# Side-chain substitutions in a minibinder against anthranilate synthase

The target is anthranilate synthase.

Target sequence: MTILVIDNYDSFAYNLVQYVGVHTDVVVRRNDAIDLAGIGALDPDGIVVSPGPGSPESAGVSVPLFAELDYPTLGVCLGHQALCVANGAPVGHAESVVHGKPSTVAHDGGGVFADLPDRFDCGRYHSLAVRRADLPDSLVETATTLDEEGVVMGVRHVDRPHEGIQFHPESVLTDVGEQLIATFCDRCEGSDS

Starting binder sequence: NDYIYYQVANALKGIALHGEKFAKNILKDPEFKEILKGLIDSEALKKYPDYEKYKAEAEKYLQ

Structure prediction before any mutation:
Amino acid sequence: MTILVIDNYDSFAYNLVQYVGVHTDVVVRRNDAIDLAGIGALDPDGIVVSPGPGSPESAGVSVPLFAELDYPTLGVCLGHQALCVANGAPVGHAESVVHGKPSTVAHDGGGVFADLPDRFDCGRYHSLAVRRADLPDSLVETATTLDEEGVVMGVRHVDRPHEGIQFHPESVLTDVGEQLIATFCDRCEGSDS
Amino acid sequence: NDYIYYQVANALKGIALHGEKFAKNILKDPEFKEILKGLIDSEALKKYPDYEKYKAEAEKYLQ
Repeated sequence: MTILVIDNYDSFAYNLVQYVGVHTDVVVRRNDAIDLAGIGALDPDGIVVSPGPGSPESAGVSVPLFAELDYPTLGVCLGHQALCVANGAPVGHAESVVHGKPSTVAHDGGGVFADLPDRFDCGRYHSLAVRRADLPDSLVETATTLDEEGVVMGVRHVDRPHEGIQFHPESVLTDVGEQLIATFCDRCEGSDS
Repeated sequence: NDYIYYQVANALKGIALHGEKFAKNILKDPEFKEILKGLIDSEALKKYPDYEKYKAEAEKYLQ
């Protein structure tokens, strides 16, 4: 099984890549070093879209792949935002900027959240977020923070095998992160080409 | 800045839990290697959970 990781120029992308590589063979490509045709030629079993600086609109193939391809795909932080943008949800500034501090998350128990505790702490490092009011009918909210802000922490596409998480599963602050990534990889193994 | 230390802490946990495979791949990235080796003893990392445990285990693979 081969997972493609789209590296959005995250200097620490290998923190995430390593957890995927526990379960699969991994191919890593910068967001501007592969296009949709190149992804099709590779024909991966699934895709992970990494964190990175800036906005999702400037993240090379990240938005187009969510808009046009049907591979099982997990978007992380910036990659989560790319999934949202591909479905017409704008990205704005988060009400509070969170830099490496834990948040408690509740989730729907589906997709990558299968078999996780009902609540868990996660590591966050972002100044941008997608607001619940801006989510289109094609995306459902799958996770939220258990604080007064109620920040959207996860989404899933209603038809395509696409999921996004705003938090960092590779974080020292996200104890369930390895299990979350394992569940994603297991779901890629069961998918049809 | 805080992001650099956060990600060094993340790397120490990953290397501590998975050993040589993680270390080899991280150390193939010269920028990540330089940051990790330069910051591994920094005071800013002590606020992250299990830092001393993860550092001690990860150092076995960072030679």

All structures and effects described here come from computation, and none has been measured in the laboratory.

## Design 1: I4K

The substitution I4K weakens the modelled interaction. In the starting sequence, which serves as the template, Ile4 lies in the binder's first helix and packs against the target's Phe12. The lysine variant has no reliable pose. A flexible, charged side chain is probably a poorer partner for the aromatic ring than a branched hydrocarbon, and the template keeps Ile4.

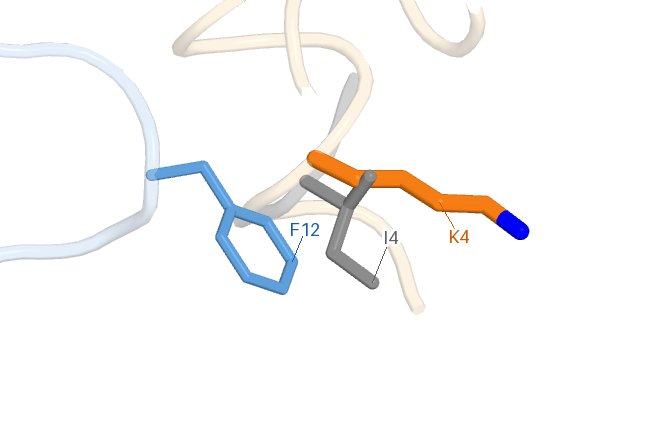
I4K beside the target's Phe12, with the old side chain in gray, the new one in orange and target residues in blue. Each close-up shows one of several predicted models, with close polar atoms joined by dashes; the text counts only contacts that most of the models share.

## Design 2: H18N

With H18N, the modelled interaction gets weaker. The binder's His18, also in the first helix, rests against the target's Val22 and Glu178 and hydrogen-bonds to that glutamate. Asparagine can form hydrogen bonds too, but it is smaller and has no ring, so it may be unable to combine bonding with packing. Its placement is uncertain, and histidine stays.

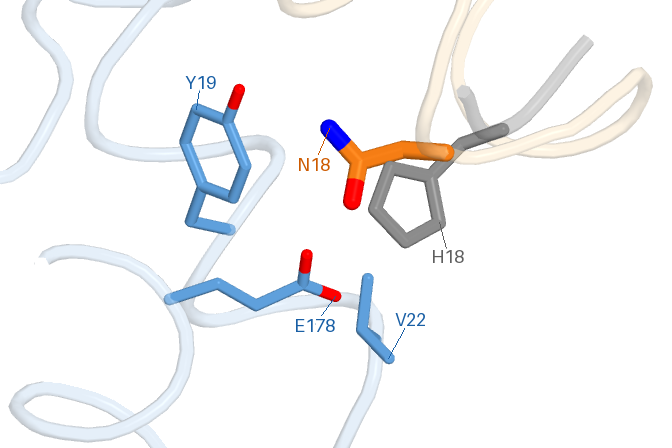
H18N superimposed on the template's pose, with the target's Tyr19, Val22 and Glu178.

## Design 3: K21L, F22G and P49R

Together, K21L, F22G and P49R strengthen the modelled interaction. In the binder's second helix, Lys21 only grazes the target's Gly21 and Val22, whereas leucine packs against Val22, a good match of nonpolar groups. Replacing the binder's Phe22 with glycine gives up packing on the target's Gln18, Tyr19 and Val22, leaving a faint contact with Gln18. The binder's His18 meanwhile gains a hydrogen bond to Gln18 and packing on Tyr19, perhaps using the vacated space.

In a binder loop, Pro49 lies against the target's Leu173. Arginine instead hydrogen-bonds to the target backbone at Val172 and forms a salt bridge with Asp175. The gain cannot be assigned to any one substitution, and all three enter the template.

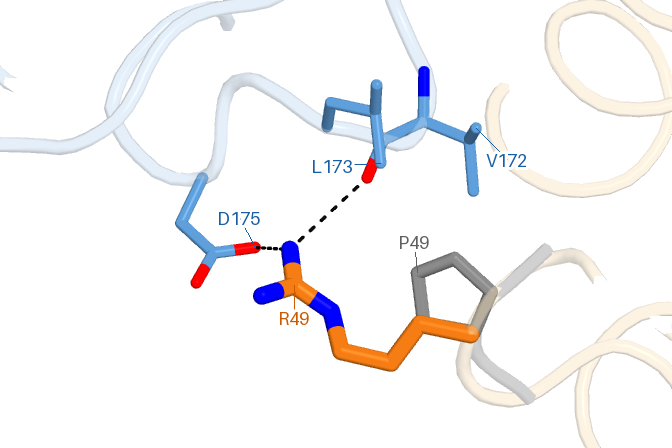
P49R with the target's Val172, Leu173 and Asp175.

## Design 4: A11S

A11S makes the modelled interaction much weaker. Ala11, in the binder's first helix, takes part in a backbone hydrogen bond with the target's Asn15. Serine has the same backbone, so that contact alone does not explain why the variant lacks a dependable pose. The added hydroxyl may be unwelcome so close to the target, and serine also favors helices less than alanine does. The template is unchanged.

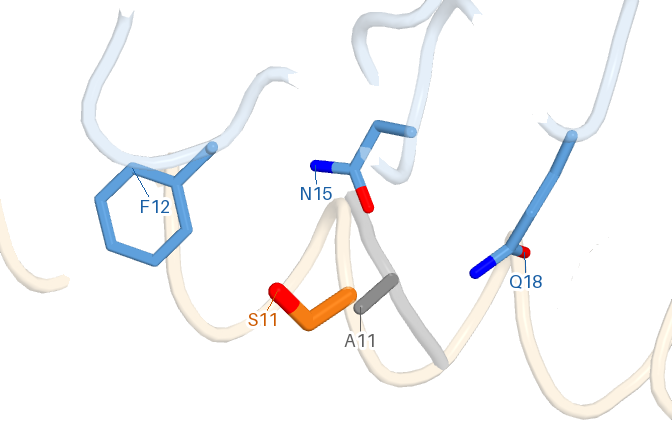
A11S near the target's Phe12, Asn15 and Gln18.

## Design 5: I15L

The modelled interaction weakens sharply with I15L. Ile15 of the binder's first helix makes only marginal contact with the target's Gln18, yet its isomer leucine leaves the complex without a well-defined arrangement. The interface contacts do not account for this. The branching of isoleucine may matter for the binder's own packing, and it is retained.

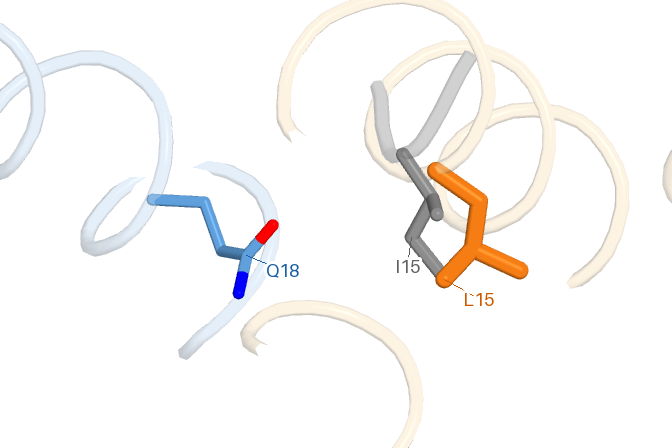
I15L beside the target's Gln18.

## Design 6: Y6W

Y6W gives a stronger modelled interaction. In the template, Tyr6 of the first helix packs on the target's Tyr125, Ser171 and Leu173 and hydrogen-bonds to Ser171. Tryptophan keeps the contacts with Tyr125 and Ser171, including a hydrogen bond, and trades Leu173 for Gly123 and His168. Its broad indole ring appears to fit these target loops better while still offering a polar group. The gain comes even though the binder's Arg49 loses its hydrogen bond to the target's Val172 backbone. Trp6 is carried forward.

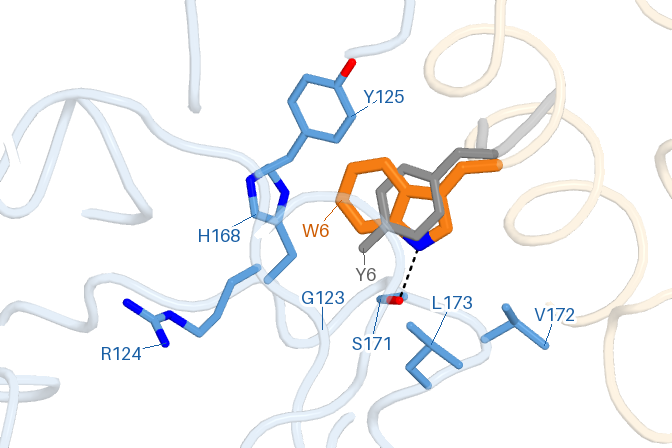
Y6W among the target's Gly123, Arg124, Tyr125, His168, Ser171, Val172 and Leu173.

## Design 7: L17W, K28F and Y54D

Combining L17W, K28F and Y54D greatly weakens the modelled interaction. The binder's Leu17, in the first helix, brushes the target's Tyr19 and Glu178, and Lys28, in the second, brushes the target's Tyr14. Tyr54, in the fifth helix, packs on the target's Val172. The new aromatic groups could crowd their surroundings, while aspartate puts a charge where a ring meets a nonpolar side chain. With no trustworthy pose, these possibilities cannot be separated, and none of the substitutions is kept.

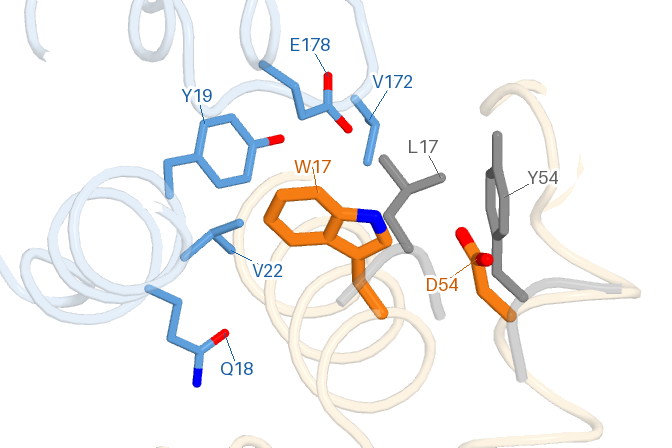
L17W and Y54D with the target's Gln18, Tyr19, Val22, Val172 and Glu178.

## Design 8: A11S

A11S, now made in the template containing Trp6, again leaves the modelled interaction far weaker. The binder's Ala11 still has its backbone hydrogen bond with the target's Asn15, and the serine variant again cannot be placed with confidence. The preference for alanine thus holds with either aromatic residue at position 6, and Ala11 stays.

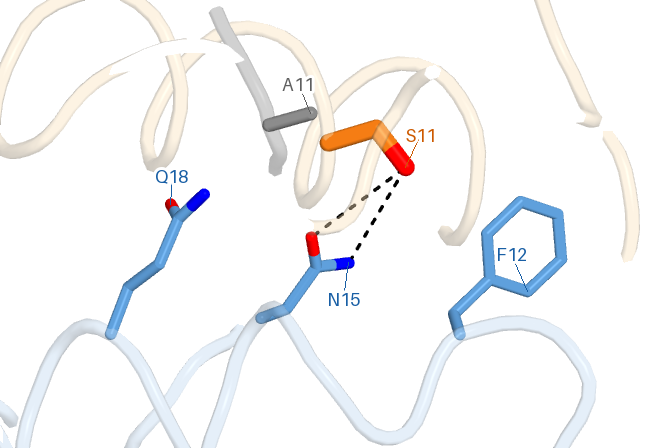
A11S in the Trp6 template, with the target's Phe12, Asn15 and Gln18.

## Design 9: I15A

A much weaker modelled interaction follows from I15A. Shortening the binder's Ile15 should cost little at the interface, where it only skims the target's Gln18, but the pose becomes unreliable. Since leucine and alanine both fare poorly, neither similar bulk nor a strong helix preference is enough. This suggests a structural role that depends on shape, and the template keeps isoleucine.

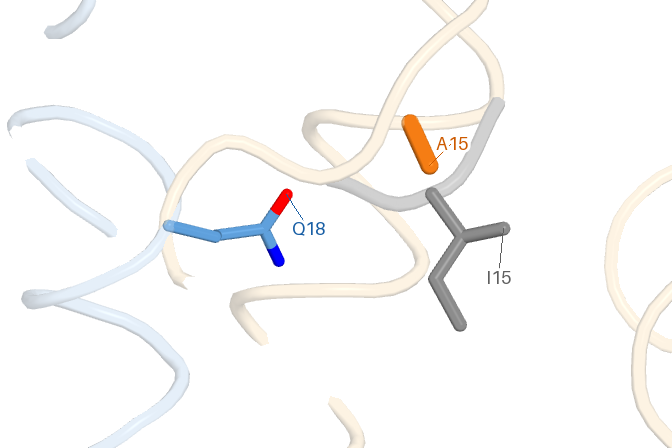
I15A overlaid on the template's pose, next to the target's Gln18.

## Design 10: I15E, G22K and R49D

With I15E, G22K and R49D, the modelled interaction is far weaker. The binder's Ile15 and Gly22 each touch the target's Gln18 only lightly, and both become charged. R49D removes the salt bridge to the target's Asp175 and would be expected to repel that residue. However, no clear pose emerges, and position 15 is already sensitive on its own, so the charge reversal cannot be singled out. The set is discarded.

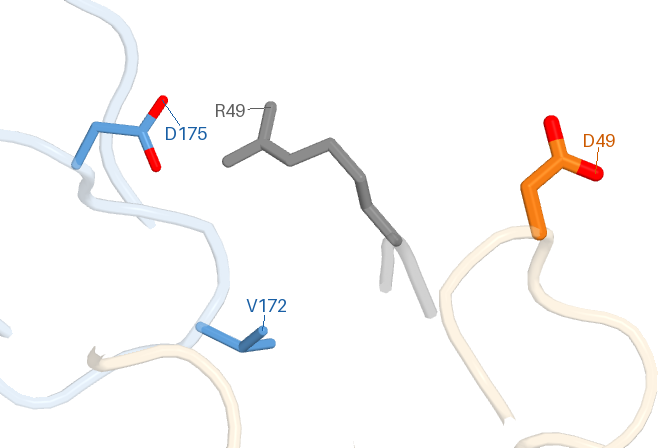
R49D superimposed on the template's pose, with the target's Val172 and Asp175.

## Design 11: G22S

G22S weakens the modelled interaction considerably. The binder's Gly22 has only a slight contact with the target's Gln18, and the serine variant has no settled position on the target. The contacts offer no clear explanation. Size alone is an inadequate one, because the starting binder accommodates phenylalanine here. The site may dislike a polar group, or the fit may have tightened around glycine, which remains in the template.

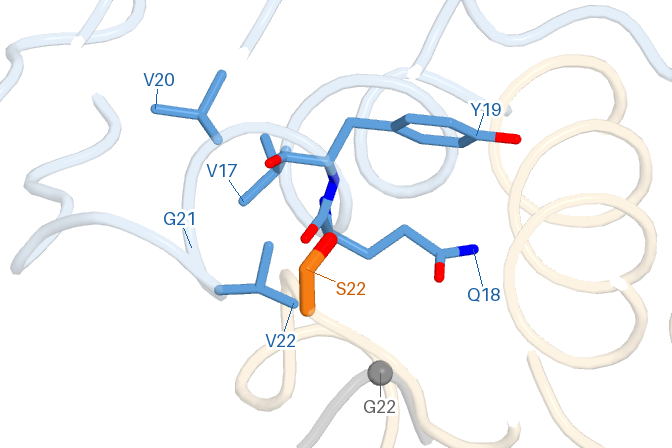
G22S overlaid on the template's pose, beside target residues Val17 through Val22.

## Design 12: Y3D

After Y3D, the modelled interaction is much weaker. Tyr3, near the start of the binder's first helix, packs against the target's Phe12 and Tyr125. Aspartate lacks the ring for such packing and would bring a negative charge near the target's Asp10. Either effect could contribute, though the variant's pose is too uncertain to tell. Tyr3 is retained.

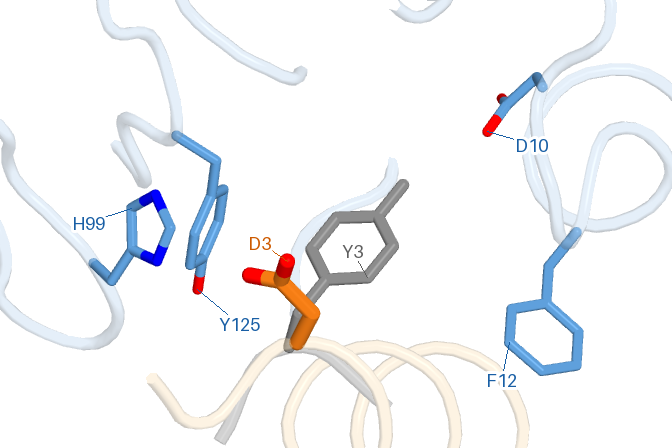
Y3D with the target's Asp10, Phe12, His99 and Tyr125.

## Design 13: W6L

The modelled interaction gets weaker with W6L. The binder's Trp6 packs on the target's Gly123, Tyr125, His168 and Ser171, whereas leucine makes only glancing contact with Ser171, Val172 and Leu173. The hydrogen bond to Ser171 disappears, as does a salt bridge between the binder's Lys13 and the target's Asp175. Both tyrosine and tryptophan supply a flat ring and a hydrogen-bonding group, so hydrophobicity alone seems insufficient here. The template keeps Trp6.

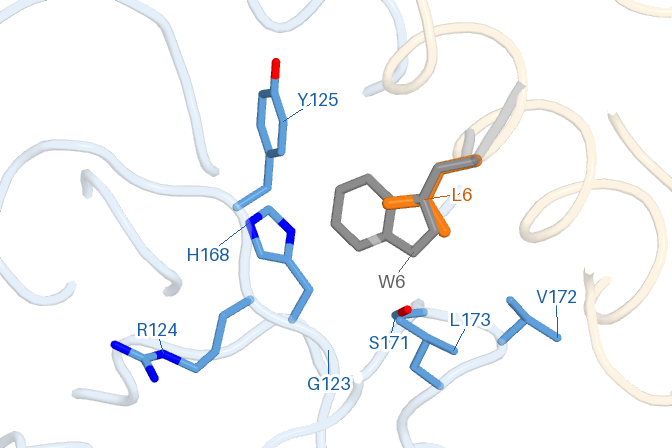
W6L among the target's Gly123, Arg124, Tyr125, His168, Ser171, Val172 and Leu173.

## Design 14: Q7E, A9Y and F32R

Q7E, A9Y and F32R together cause a large weakening of the modelled interaction. In the first helix, the binder's Gln7 packs on the target's Phe12 and hydrogen-bonds to Asn15, while Ala9 sits against the target's Val172. Phe32, in the third helix, packs on Phe12 and Asn15. Glutamate loses the amide's ability to donate hydrogen bonds, tyrosine needs far more room than alanine, and arginine adds charge beside an aromatic patch. Any of these might explain the lack of a credible pose, and none is adopted.

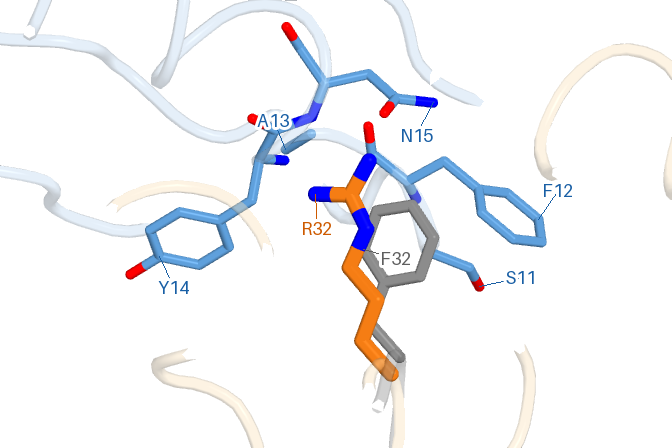
F32R superimposed on the template's pose, with target residues Ser11 through Asn15.

## Design 15: I26Y

I26Y leaves the modelled interaction much weaker. Ile26, in the binder's second helix, packs against the target's Tyr14 in the template. Although aromatic rings often pair well, the tyrosine variant cannot be docked reliably. The longer, rigid side chain may not fit the space that isoleucine occupies, and Ile26 stays.

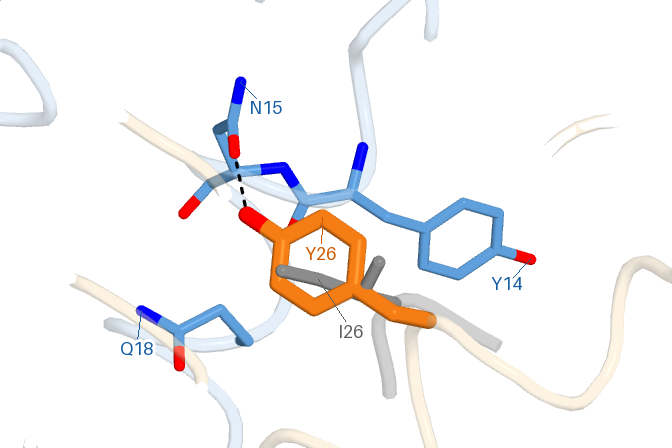
I26Y near the target's Tyr14, Asn15 and Gln18.

## Design 16: A11E, L17G and I26V

The modelled interaction weakens greatly when A11E, L17G and I26V are combined. Glutamate adds bulk and charge where the binder's Ala11 approaches the target's Asn15. Glycine removes Leu17's light contacts with the target's Tyr19 and Glu178 and may loosen the first helix, while valine shortens the side chain that meets the target's Tyr14. The pose is uncertain and the causes are unresolved, although the result agrees with the sensitivity of position 11 to serine. The template is unchanged.

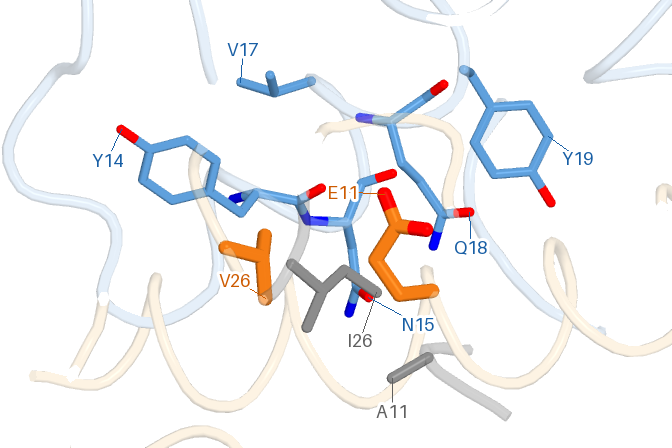
A11E and I26V overlaid on the template's pose, with the target's Tyr14, Asn15, Val17, Gln18 and Tyr19.

## Design 17: K37F

K37F makes the modelled interaction much stronger. Position 37 lies in the binder's third helix, and neither lysine nor phenylalanine makes a persistent contact with the target, so direct contacts do not explain the gain. The ring may improve packing within the binder and steady its binding surface, but this is conjecture. Phe37 is kept.

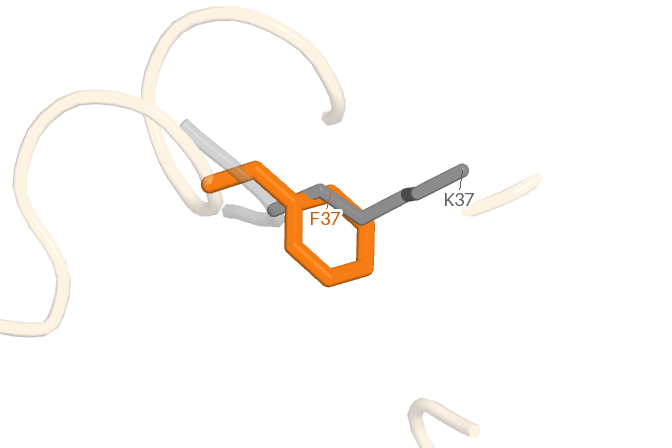
K37F, with no target residue close enough to be drawn.

## What the predictions favor

Design 17 is the best overall, carrying Y6W, K21L, F22G, K37F and P49R. Its modelled interaction is much stronger than that of the starting binder, and its interface is predicted with confidence.

Final binder sequence: NDYIYWQVANALKGIALHGELGAKNILKDPEFKEILFGLIDSEALKKYRDYEKYKAEAEKYLQ

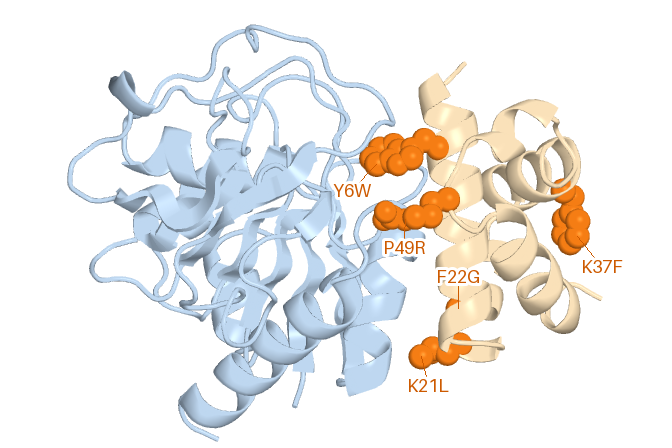
The final complex, with the target in pale blue, the binder in pale orange and side chains that differ from the start as orange spheres.

The binder's first helix carries most of the predicted interface. At position 6, the predictions favor a large aromatic side chain that can hydrogen-bond to the target's Ser171, with tryptophan ahead of tyrosine and leucine behind tryptophan. The target's Phe12 is met by the binder's Tyr3, Gln7, Phe32 and Ile35, and isoleucine is preferred to lysine at nearby position 4. The binder's Gln7 and Ala11 hydrogen-bond with the target's Asn15, while its His18 combines ring packing with hydrogen bonds to the target's Gln18 and Glu178.

Along the target loop from Ser171 to Asp175, the binder's Asn10, Lys13 and Arg49 hydrogen-bond to the backbone, Arg49 pairs with Asp175, and Tyr48 and Tyr54 cover Val172. The binder's Leu21 supplies nonpolar packing on the target's Val22. Leu21, Gly22 and Arg49 are supported as a group, with their separate contributions unknown.

The predictions argue against charged residues at binder positions 3 and 4, serine at 11 or 22, asparagine at 18 and tyrosine at 26. They also favor keeping Ile15 and Phe37, which matter greatly to the modelled interaction despite making little or no contact with the target.